The starting design is a minibinder of 67 residues that lays its second and third helices against the target, a four helix bundle protein from Zhouia. All the structures and outcomes here come from a structure prediction model, and none has been tested in the lab.

Target sequence: MAGYNSNSITQHEIYKKAINIFGISRAIASYVGDDQSILHLHNSEIKKDNYSAYLVMESMSLSQKIIKLHISKEYSSKRKHIKSLEKAISKLNSYCEYLEYNYSQAKDYIHLLRREISLFSKEKFKWEKELLEK

Starting binder sequence: GDEELRERIEELLEEAEEALREKHGGDEERVEEDAQIVRDAVERVAERMGLATAVVFAASMVASLRS

The two are predicted to dock like this:
């Protein structure tokens, strides 16, 4: 009856993993950018600052894309959002690669994030099958 | 302080509801359901990462809904 929140997307594992990725990305950006704001990092003349901002912005988009996919009712819209989510994962991996090679002090953080992204991709695959079946 | 950040979050949640209303063409029941989902998402970010991060997340969510 009033149990609508027990099935909320925000309680789903896919969303929780996206939020974890967002949190880790913020920690990386704080470390790489010496606690500068995302706006300052984005507009910095230093490329590692720019990429740490891209990492945060793209990782934040994962949970938002999950929400948009969940609230979408049409198959064409769901497929579009699934594809967008795949592109977001690709961008995240690209940003991780850049920071790993160009800021070795962050390597351990980046390895943690890559592991979380891998786990997220596995959870995404399971979730997509559930969504497209219905 | 915190009260100012909470107030900003409420403003952004109202903007998100407006964006959802445009998206759903006046289906108010659907708008209310989806607005609650967005609110729950923002509150979870606030719980895990703090109110300032939740403001940024909410603003980004509004922009995403309007695109």
């Amino acid at each position: 009856m009033a149990g609508y929140n027990s099935n909320s997307i925000t309680q789903h594992e896919i969303y929780k993993k996206a939020i974890n990725i967002f949190g880790i990305s913020r920690a990386i950006a704080s470390y790489v950018g010496d606690d500068q704001s995302i706006l300052h990092l984005h507009n910095s003349e230093i490329k590692k600052d720019n990429y740490s901002a891209y990492l945060v912005m793209e990782s934040m988009s994962l949970s938002q894309k999950i929400i948009k996919l969940h609230i979408s009712k049409e198959y064409s819209s769901k497929r579009k959002h699934i594809k967008s989510l795949e592109k977001a994962i690709s961008k995240l991996n690209s940003y991780c690669e850049y920071l790993e090679y160009n800021y070795s002090q962050a390597k351990d953080y980046i390895h943690l994030l890559r592991r979380e992204i891998s786990l997220f991709s596995k959870e995404k695959f399971k979730w997509e099958k559930e969504l497209l079946e219905k | 302080g915190d009260e100012e950040l909470r107030e900003r979050i409420e403003e952004l949640l109202e903007e998100a509801e407006e964006a959802l209303r445009e998206k759903h063409g006046g289906d108010e029941e659907r708008v209310e359901e989806d607005a609650q989902i967005v609110r729950d998402a923002v509150e979870r970010v606030a719980e895990r990462m703090g109110l300032a991060t939740a403001v940024v997340f909410a603003a980004s969510m509004v922009a995403s809904l309007r695109s």

The binder's Ala41, Met49, Phe57 and Met61 cover a largely nonpolar strip formed by the target's Tyr15, Ile19, Phe22, Met60 and Ile67. Around it, the binder's Arg48, Thr53, Ser60 and Ser64 hydrogen bond to the target's Asn20, Arg26, Gln64 and Lys68, respectively. Each step edits the binder and is compared with the template, the best design so far.

What do Asp34→Pro and Arg44→Ala do in the second helix? Predicted affinity is essentially unchanged, and the starting design remains the template. Proline touches the target's Ile71 as aspartate did, while alanine trades the target's Tyr15 for Thr10. The binder's Ile37 gains contact with the target and its Arg30 loses it, so the changes may cancel.

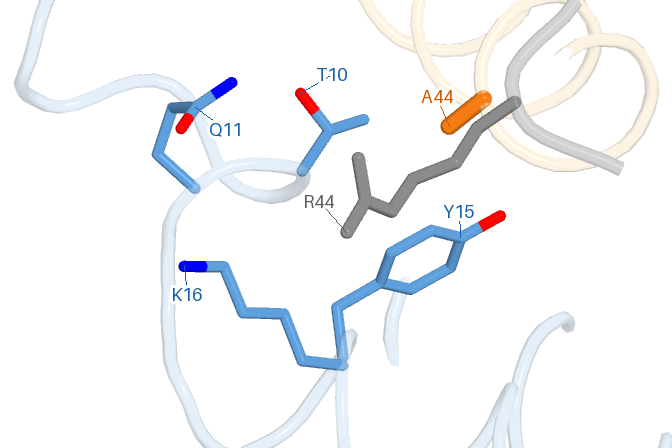
Arg44→Ala near the target's Thr10 and Tyr15, with the old side chain gray, the new one orange and target residues blue. In every panel, a dashed line is a polar contact in that particular model; the text counts only contacts that most of the models share.

How does the binder take Arg44→Lys, Ser60→Tyr and Met61→Gln? The predicted effect is strongly negative. The model cannot place this variant reliably, so any explanation rests on the old contacts. The binder's Ser60 hydrogen bonds to the target's Gln64, where tyrosine may be too bulky, and glutamine puts a polar amide where methionine met the target's Ile67.

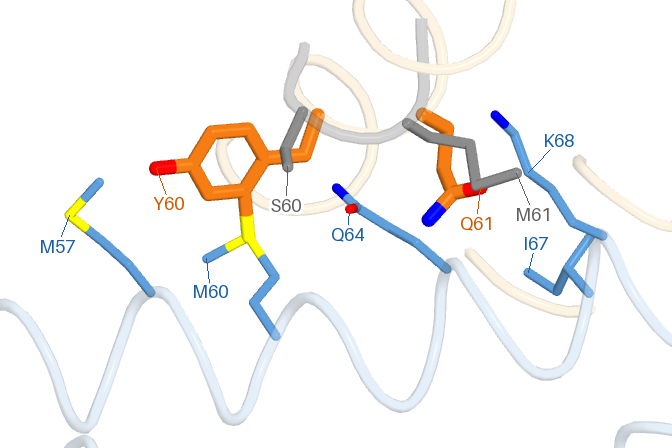
Ser60→Tyr and Met61→Gln beside the target's Met60, Gln64 and Ile67.

What about Asp34→Asn, Asp40→Val and Ser64→Gly? Together they are computed to be highly unfavorable, and the binder's placement becomes uncertain. Its Asp40 only grazed the target, but its Ser64 hydrogen bonded to the target's Lys68. Glycine has no hydroxyl and tends to loosen helices, which could contribute.

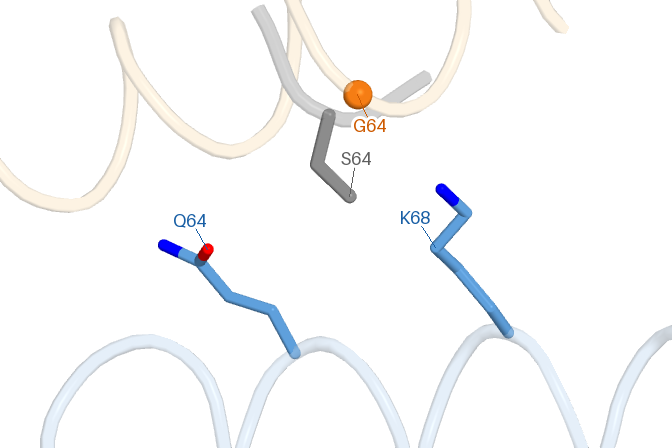
Ser64→Gly with the target's Gln64 and Lys68.

Where do Asp34→Val, Phe57→Ser and Met61→Val lead? Predicted affinity is much lower, with no dependable arrangement of the chains. In the template, the binder's Phe57 nestles among the target's Phe22, Met60, Ser63 and Gln64. Serine probably leaves that space empty, and valine at binder position 61 has less reach than methionine.

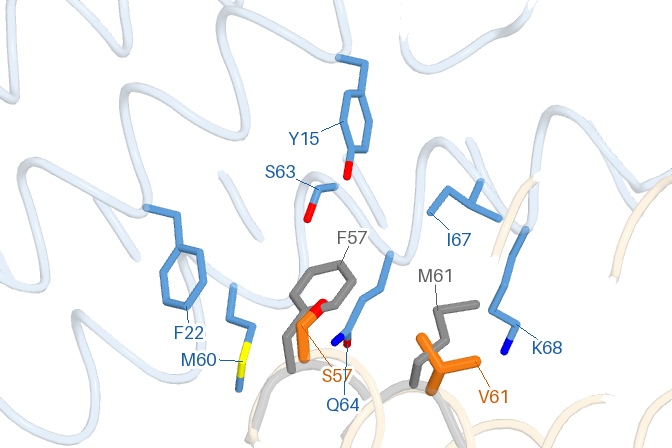
Phe57→Ser and Met61→Val, overlaid on the earlier pose, near the target's Phe22, Met60 and Ile67.

How do Val45→Pro, Arg48→His and Phe57→Ala compare? The variant is far inferior by the score, and its docking is unresolved. Alanine removes the central ring, proline may kink the second helix, and histidine may fall short of the target's Asn20, which arginine reached.

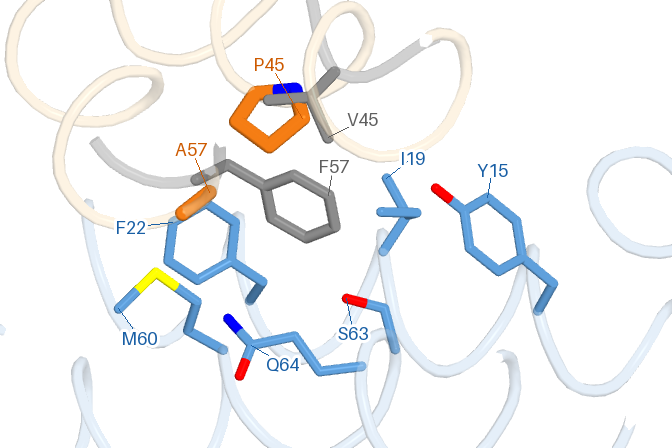
Phe57→Ala and Val45→Pro facing the target's Tyr15, Ile19 and Phe22.

What follows from Asp40→Glu, Ser60→Ile and Met61→Arg? They are predicted to diminish binding sharply, leaving no trustworthy pose. Isoleucine cannot make serine's hydrogen bond to the target's Gln64, and arginine brings a charge to a site beside the target's nonpolar Ile67. Either seems a likelier cause than the mild edit at the rim.

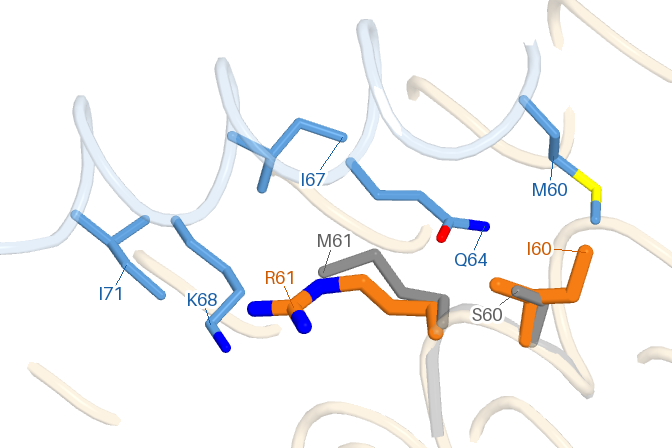
Met61→Arg and Ser60→Ile, superimposed on the earlier pose, by the target's Gln64 and Ile67.

And Arg30→Lys with Met49→Ile and Phe57→Gln? The predicted effect is again very negative, and the model is unsure where the binder sits. The binder's Met49 lay across the target's Ile19, Phe22 and Gly23, a surface that branched isoleucine may fit less well. Glutamine, meanwhile, replaces an aromatic ring with a polar group.

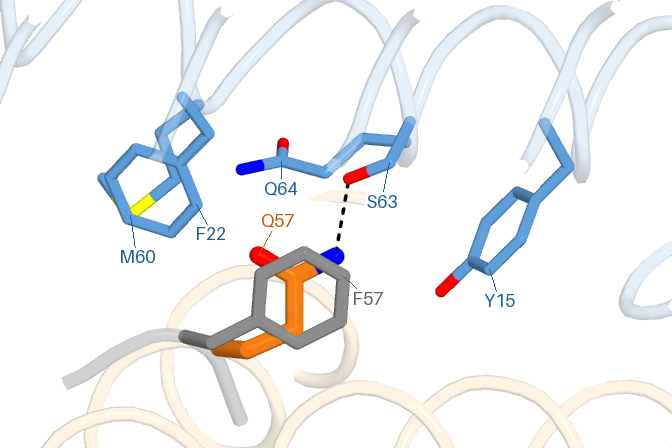
Phe57→Gln among the target's Phe22, Met60, Ser63 and Gln64.

What happens in the third helix with Val56→Met and Met61→Tyr? The pair is computed to be very unfavorable and yields no reliable complex. The old side chains rested on the target's Met60 and on its Gln64 and Ile67, respectively. Both replacements are larger and may crowd those surfaces.

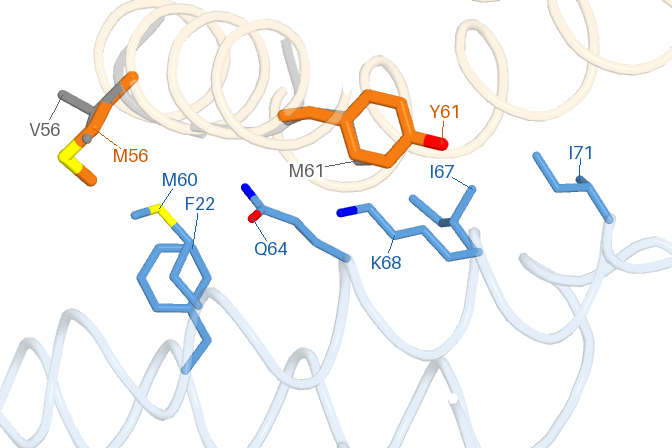
Met61→Tyr and Val56→Met near the target's Met60, Gln64 and Ile67.

What comes of His24→Leu and Ala41→Leu? Predicted affinity is higher, and this variant becomes the template. In the first helix, leucine meets the target's Ile71, where histidine had no lasting contact. In the second, leucine keeps alanine's contacts with the target's Tyr15 and Ile67 and adds Ile19, although the backbone hydrogen bond to Tyr15 goes. Nearby, the binder's Lys23 now touches the target's Ile71, and its Asp34 leaves Ile71 to hydrogen bond with His70. Fuller nonpolar coverage plausibly explains the gain, though neither leucine is tested alone.

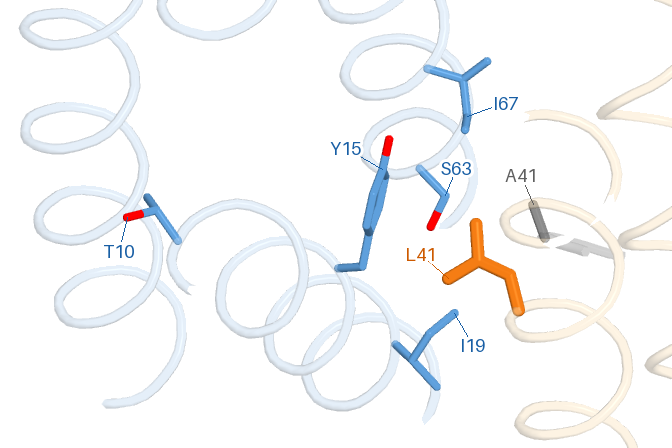
Ala41→Leu amid the target's Tyr15, Ile19 and Ile67.

How does this template respond to Met49→Arg, Phe57→Asp and Ser64→Gln? It becomes far inferior by the score, with its position in doubt. Arginine lands where methionine touched the target's positively charged Arg26, inviting repulsion. Aspartate would bury a charge near the target's Ile19 and Phe22, which is usually costly.

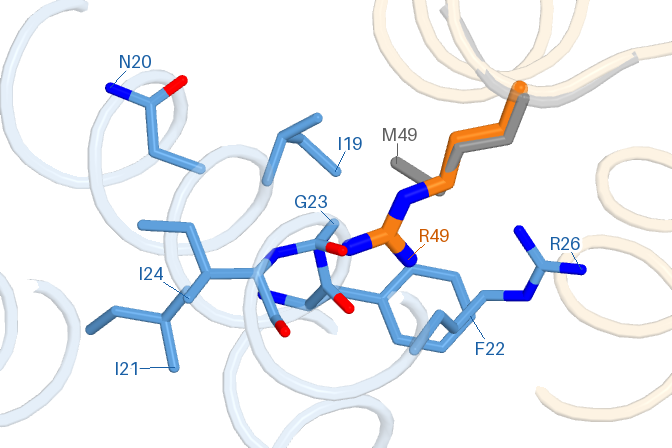
Met49→Arg, set onto the earlier pose, by the target's Phe22, Gly23 and Arg26.

What is the effect of Phe57→Val, Ser60→Glu and Leu65→Ile? Predicted affinity falls steeply, and no clear binding mode emerges. Valine is nonpolar but probably too small to span the target's Ile19, Phe22 and Met60 as the ring does. Glutamate adds length and charge beside the target's Met60, while the binder's Leu65 had little contact to lose.

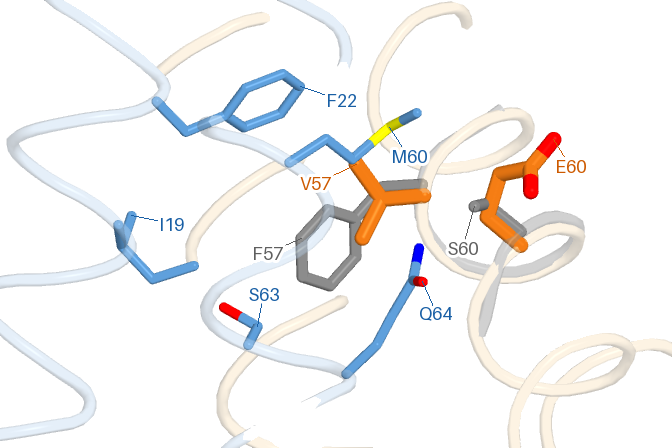
Phe57→Val and Ser60→Glu, overlaid on the earlier pose, with the target's Ile19, Phe22 and Met60.

How do Val38→Ala, Arg44→Lys and Ser64→Asp fare? They are predicted to diminish binding greatly, and the pose cannot be trusted. The binder's Val38 and Arg44 only brushed the target, and aspartate might seem a natural partner for the target's Lys68. The old contacts do not explain this result.

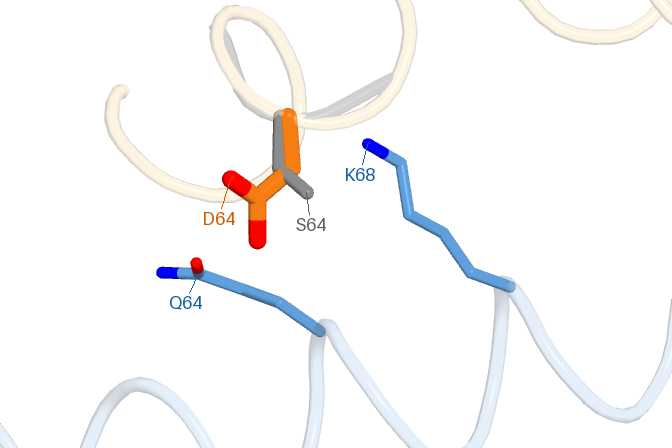
Ser64→Asp, placed on the earlier pose, next to the target's Gln64 and Lys68.

What of Arg30→Lys, Val38→Pro and Phe57→Ser? The computed effect is heavily negative, again without a settled pose. Lysine may not preserve arginine's hydrogen bond to the backbone of the target's His70. More obviously, proline interrupts the second helix and serine gives up the ring that lay against the target's Phe22.

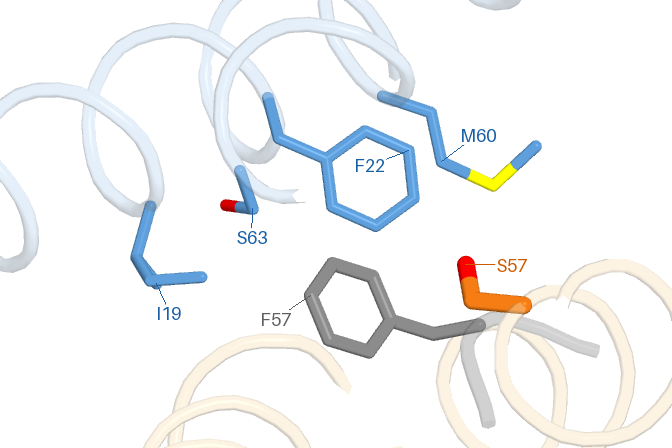
Phe57→Ser, superimposed on the earlier pose, facing the target's Ile19, Phe22 and Met60.

What do Lys23→Arg, Arg44→Asp and Ser67→Asn bring? The combination is computed to be strongly unfavorable. The new aspartate hydrogen bonds to the target's Tyr15, but the binder's Ile37 slips off that ring and its Leu41 loses the target's Ile19. Asparagine drops serine's hydrogen bond to the target's Lys68, and the new arginine sits near that lysine's like charge. Repulsion and poorer nonpolar contact may outweigh the added bond.

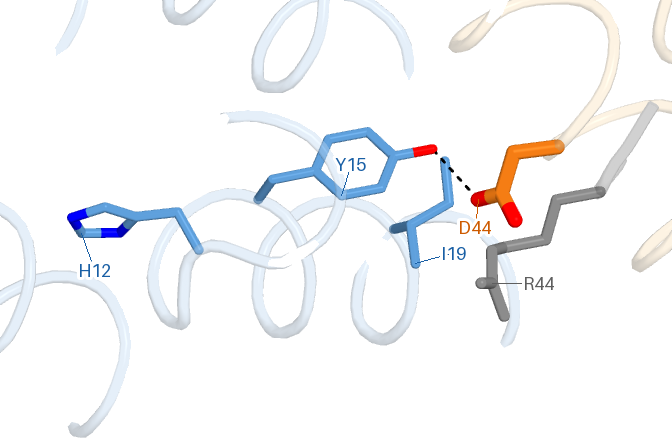
Arg44→Asp with the target's His12, Tyr15 and Ile19.

How about Leu20→Glu, Lys23→Glu and Asp34→Asn? Predicted affinity is far lower, and the model finds no convincing placement. The binder's Leu20 and Lys23 both leaned on the target's Ile71, so two negative charges would now border a nonpolar side chain. Losing the leucine may be especially costly.

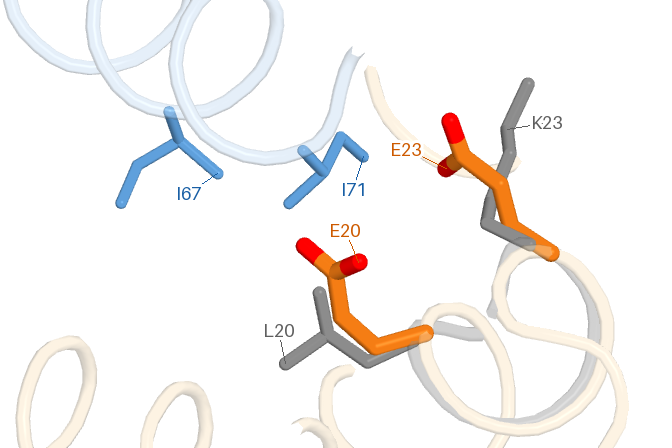
Lys23→Glu and Leu20→Glu, overlaid on the earlier pose, near the target's Ile67 and Ile71.

And what results from Lys23→Glu, Gly25→Asn and Asp34→Val? They are predicted to boost binding substantially, and the variant takes over as the template. Valine exchanges aspartate's hydrogen bond to the target's His70 for nonpolar contact with Ile67 and Ile71, and the binder's Ile37 and Val38 also close onto that Ile67. Glutamate still touches the target's Ile71 and may suit the nearby Lys68 better than lysine did. The asparagine, in a loop, makes no steady contact.

The valine is an appealing explanation, but no variant isolates it. Both it and the glutamate appeared in earlier losing steps, which suggests that their companions or the surrounding sequence made the difference.

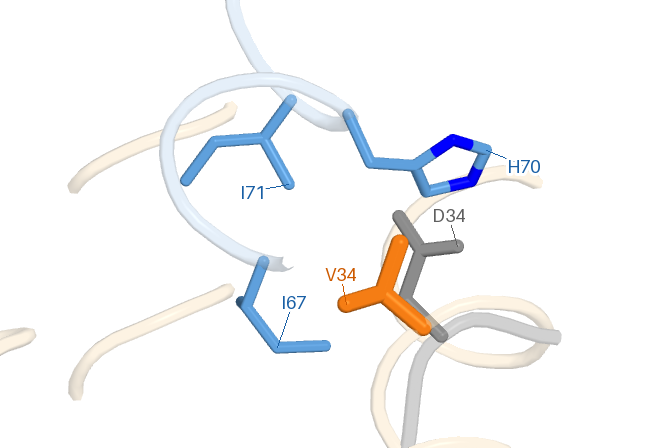
Asp34→Val beside the target's Ile67, His70 and Ile71.

What do Arg48→Asn and Val56→Leu do? The variant is inferior by the score, so the template stays. Leucine contacts the target's Met60 just as valine did. The short asparagine, however, loses arginine's hydrogen bond to the target's Asn20 and only skims Ile19, which is the likelier cause.

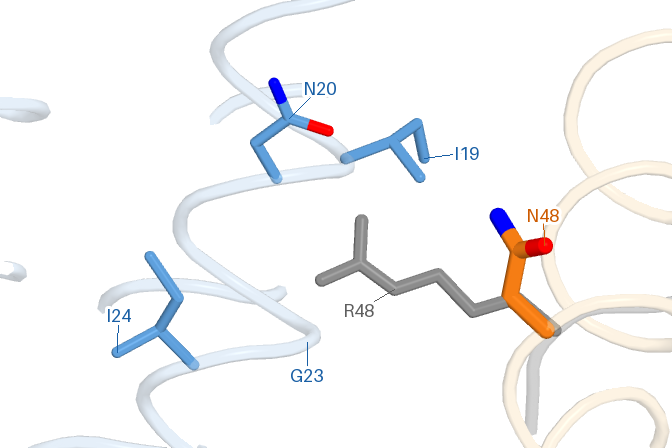
Arg48→Asn near the target's Ile19 and Asn20.

The best design overall carries Lys23→Glu, His24→Leu, Gly25→Asn, Asp34→Val and Ala41→Leu. It is far superior to the start by the score, and its interface is modelled with confidence.

Final binder sequence: GDEELRERIEELLEEAEEALREELNGDEERVEEVAQIVRDLVERVAERMGLATAVVFAASMVASLRS

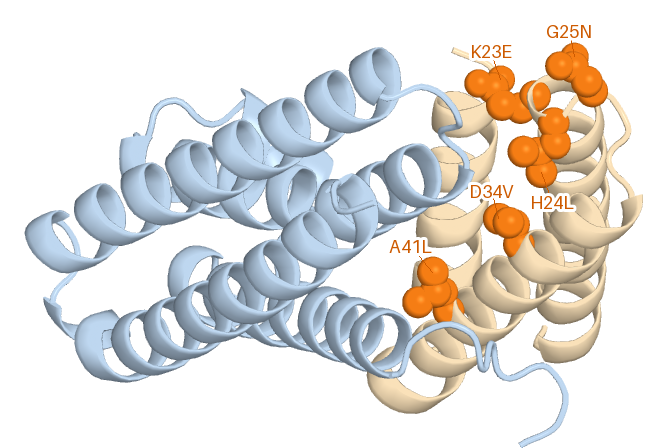
The final complex, with the target pale blue, the binder pale orange and side chains that differ from the start as orange spheres.

The predictions favor continuous nonpolar cover from the target's Phe22 to its Ile71. On the binder, that means Leu20 and Leu24 against the target's Ile71, Val34, Ile37 and Val38 around its Ile67, and Leu41 bridging its Tyr15, Ile19 and Ile67. They also favor keeping the binder's aromatic Phe57 and flexible Met49 and Met61. Every variant that replaced one of these is computed to be much worse, though always with other edits present.

At the edges, the modelled interface favors a long hydrogen bond donor at binder position 48 for the target's Asn20, and small polar side chains at binder positions 53, 60 and 64 for the target's Arg26, Gln64 and Lys68. The predictions argue against shrinking the binder's Phe57, putting charges on the nonpolar strip, bringing arginine near the target's Arg26 or Lys68, and placing proline in the middle of the binder's second helix.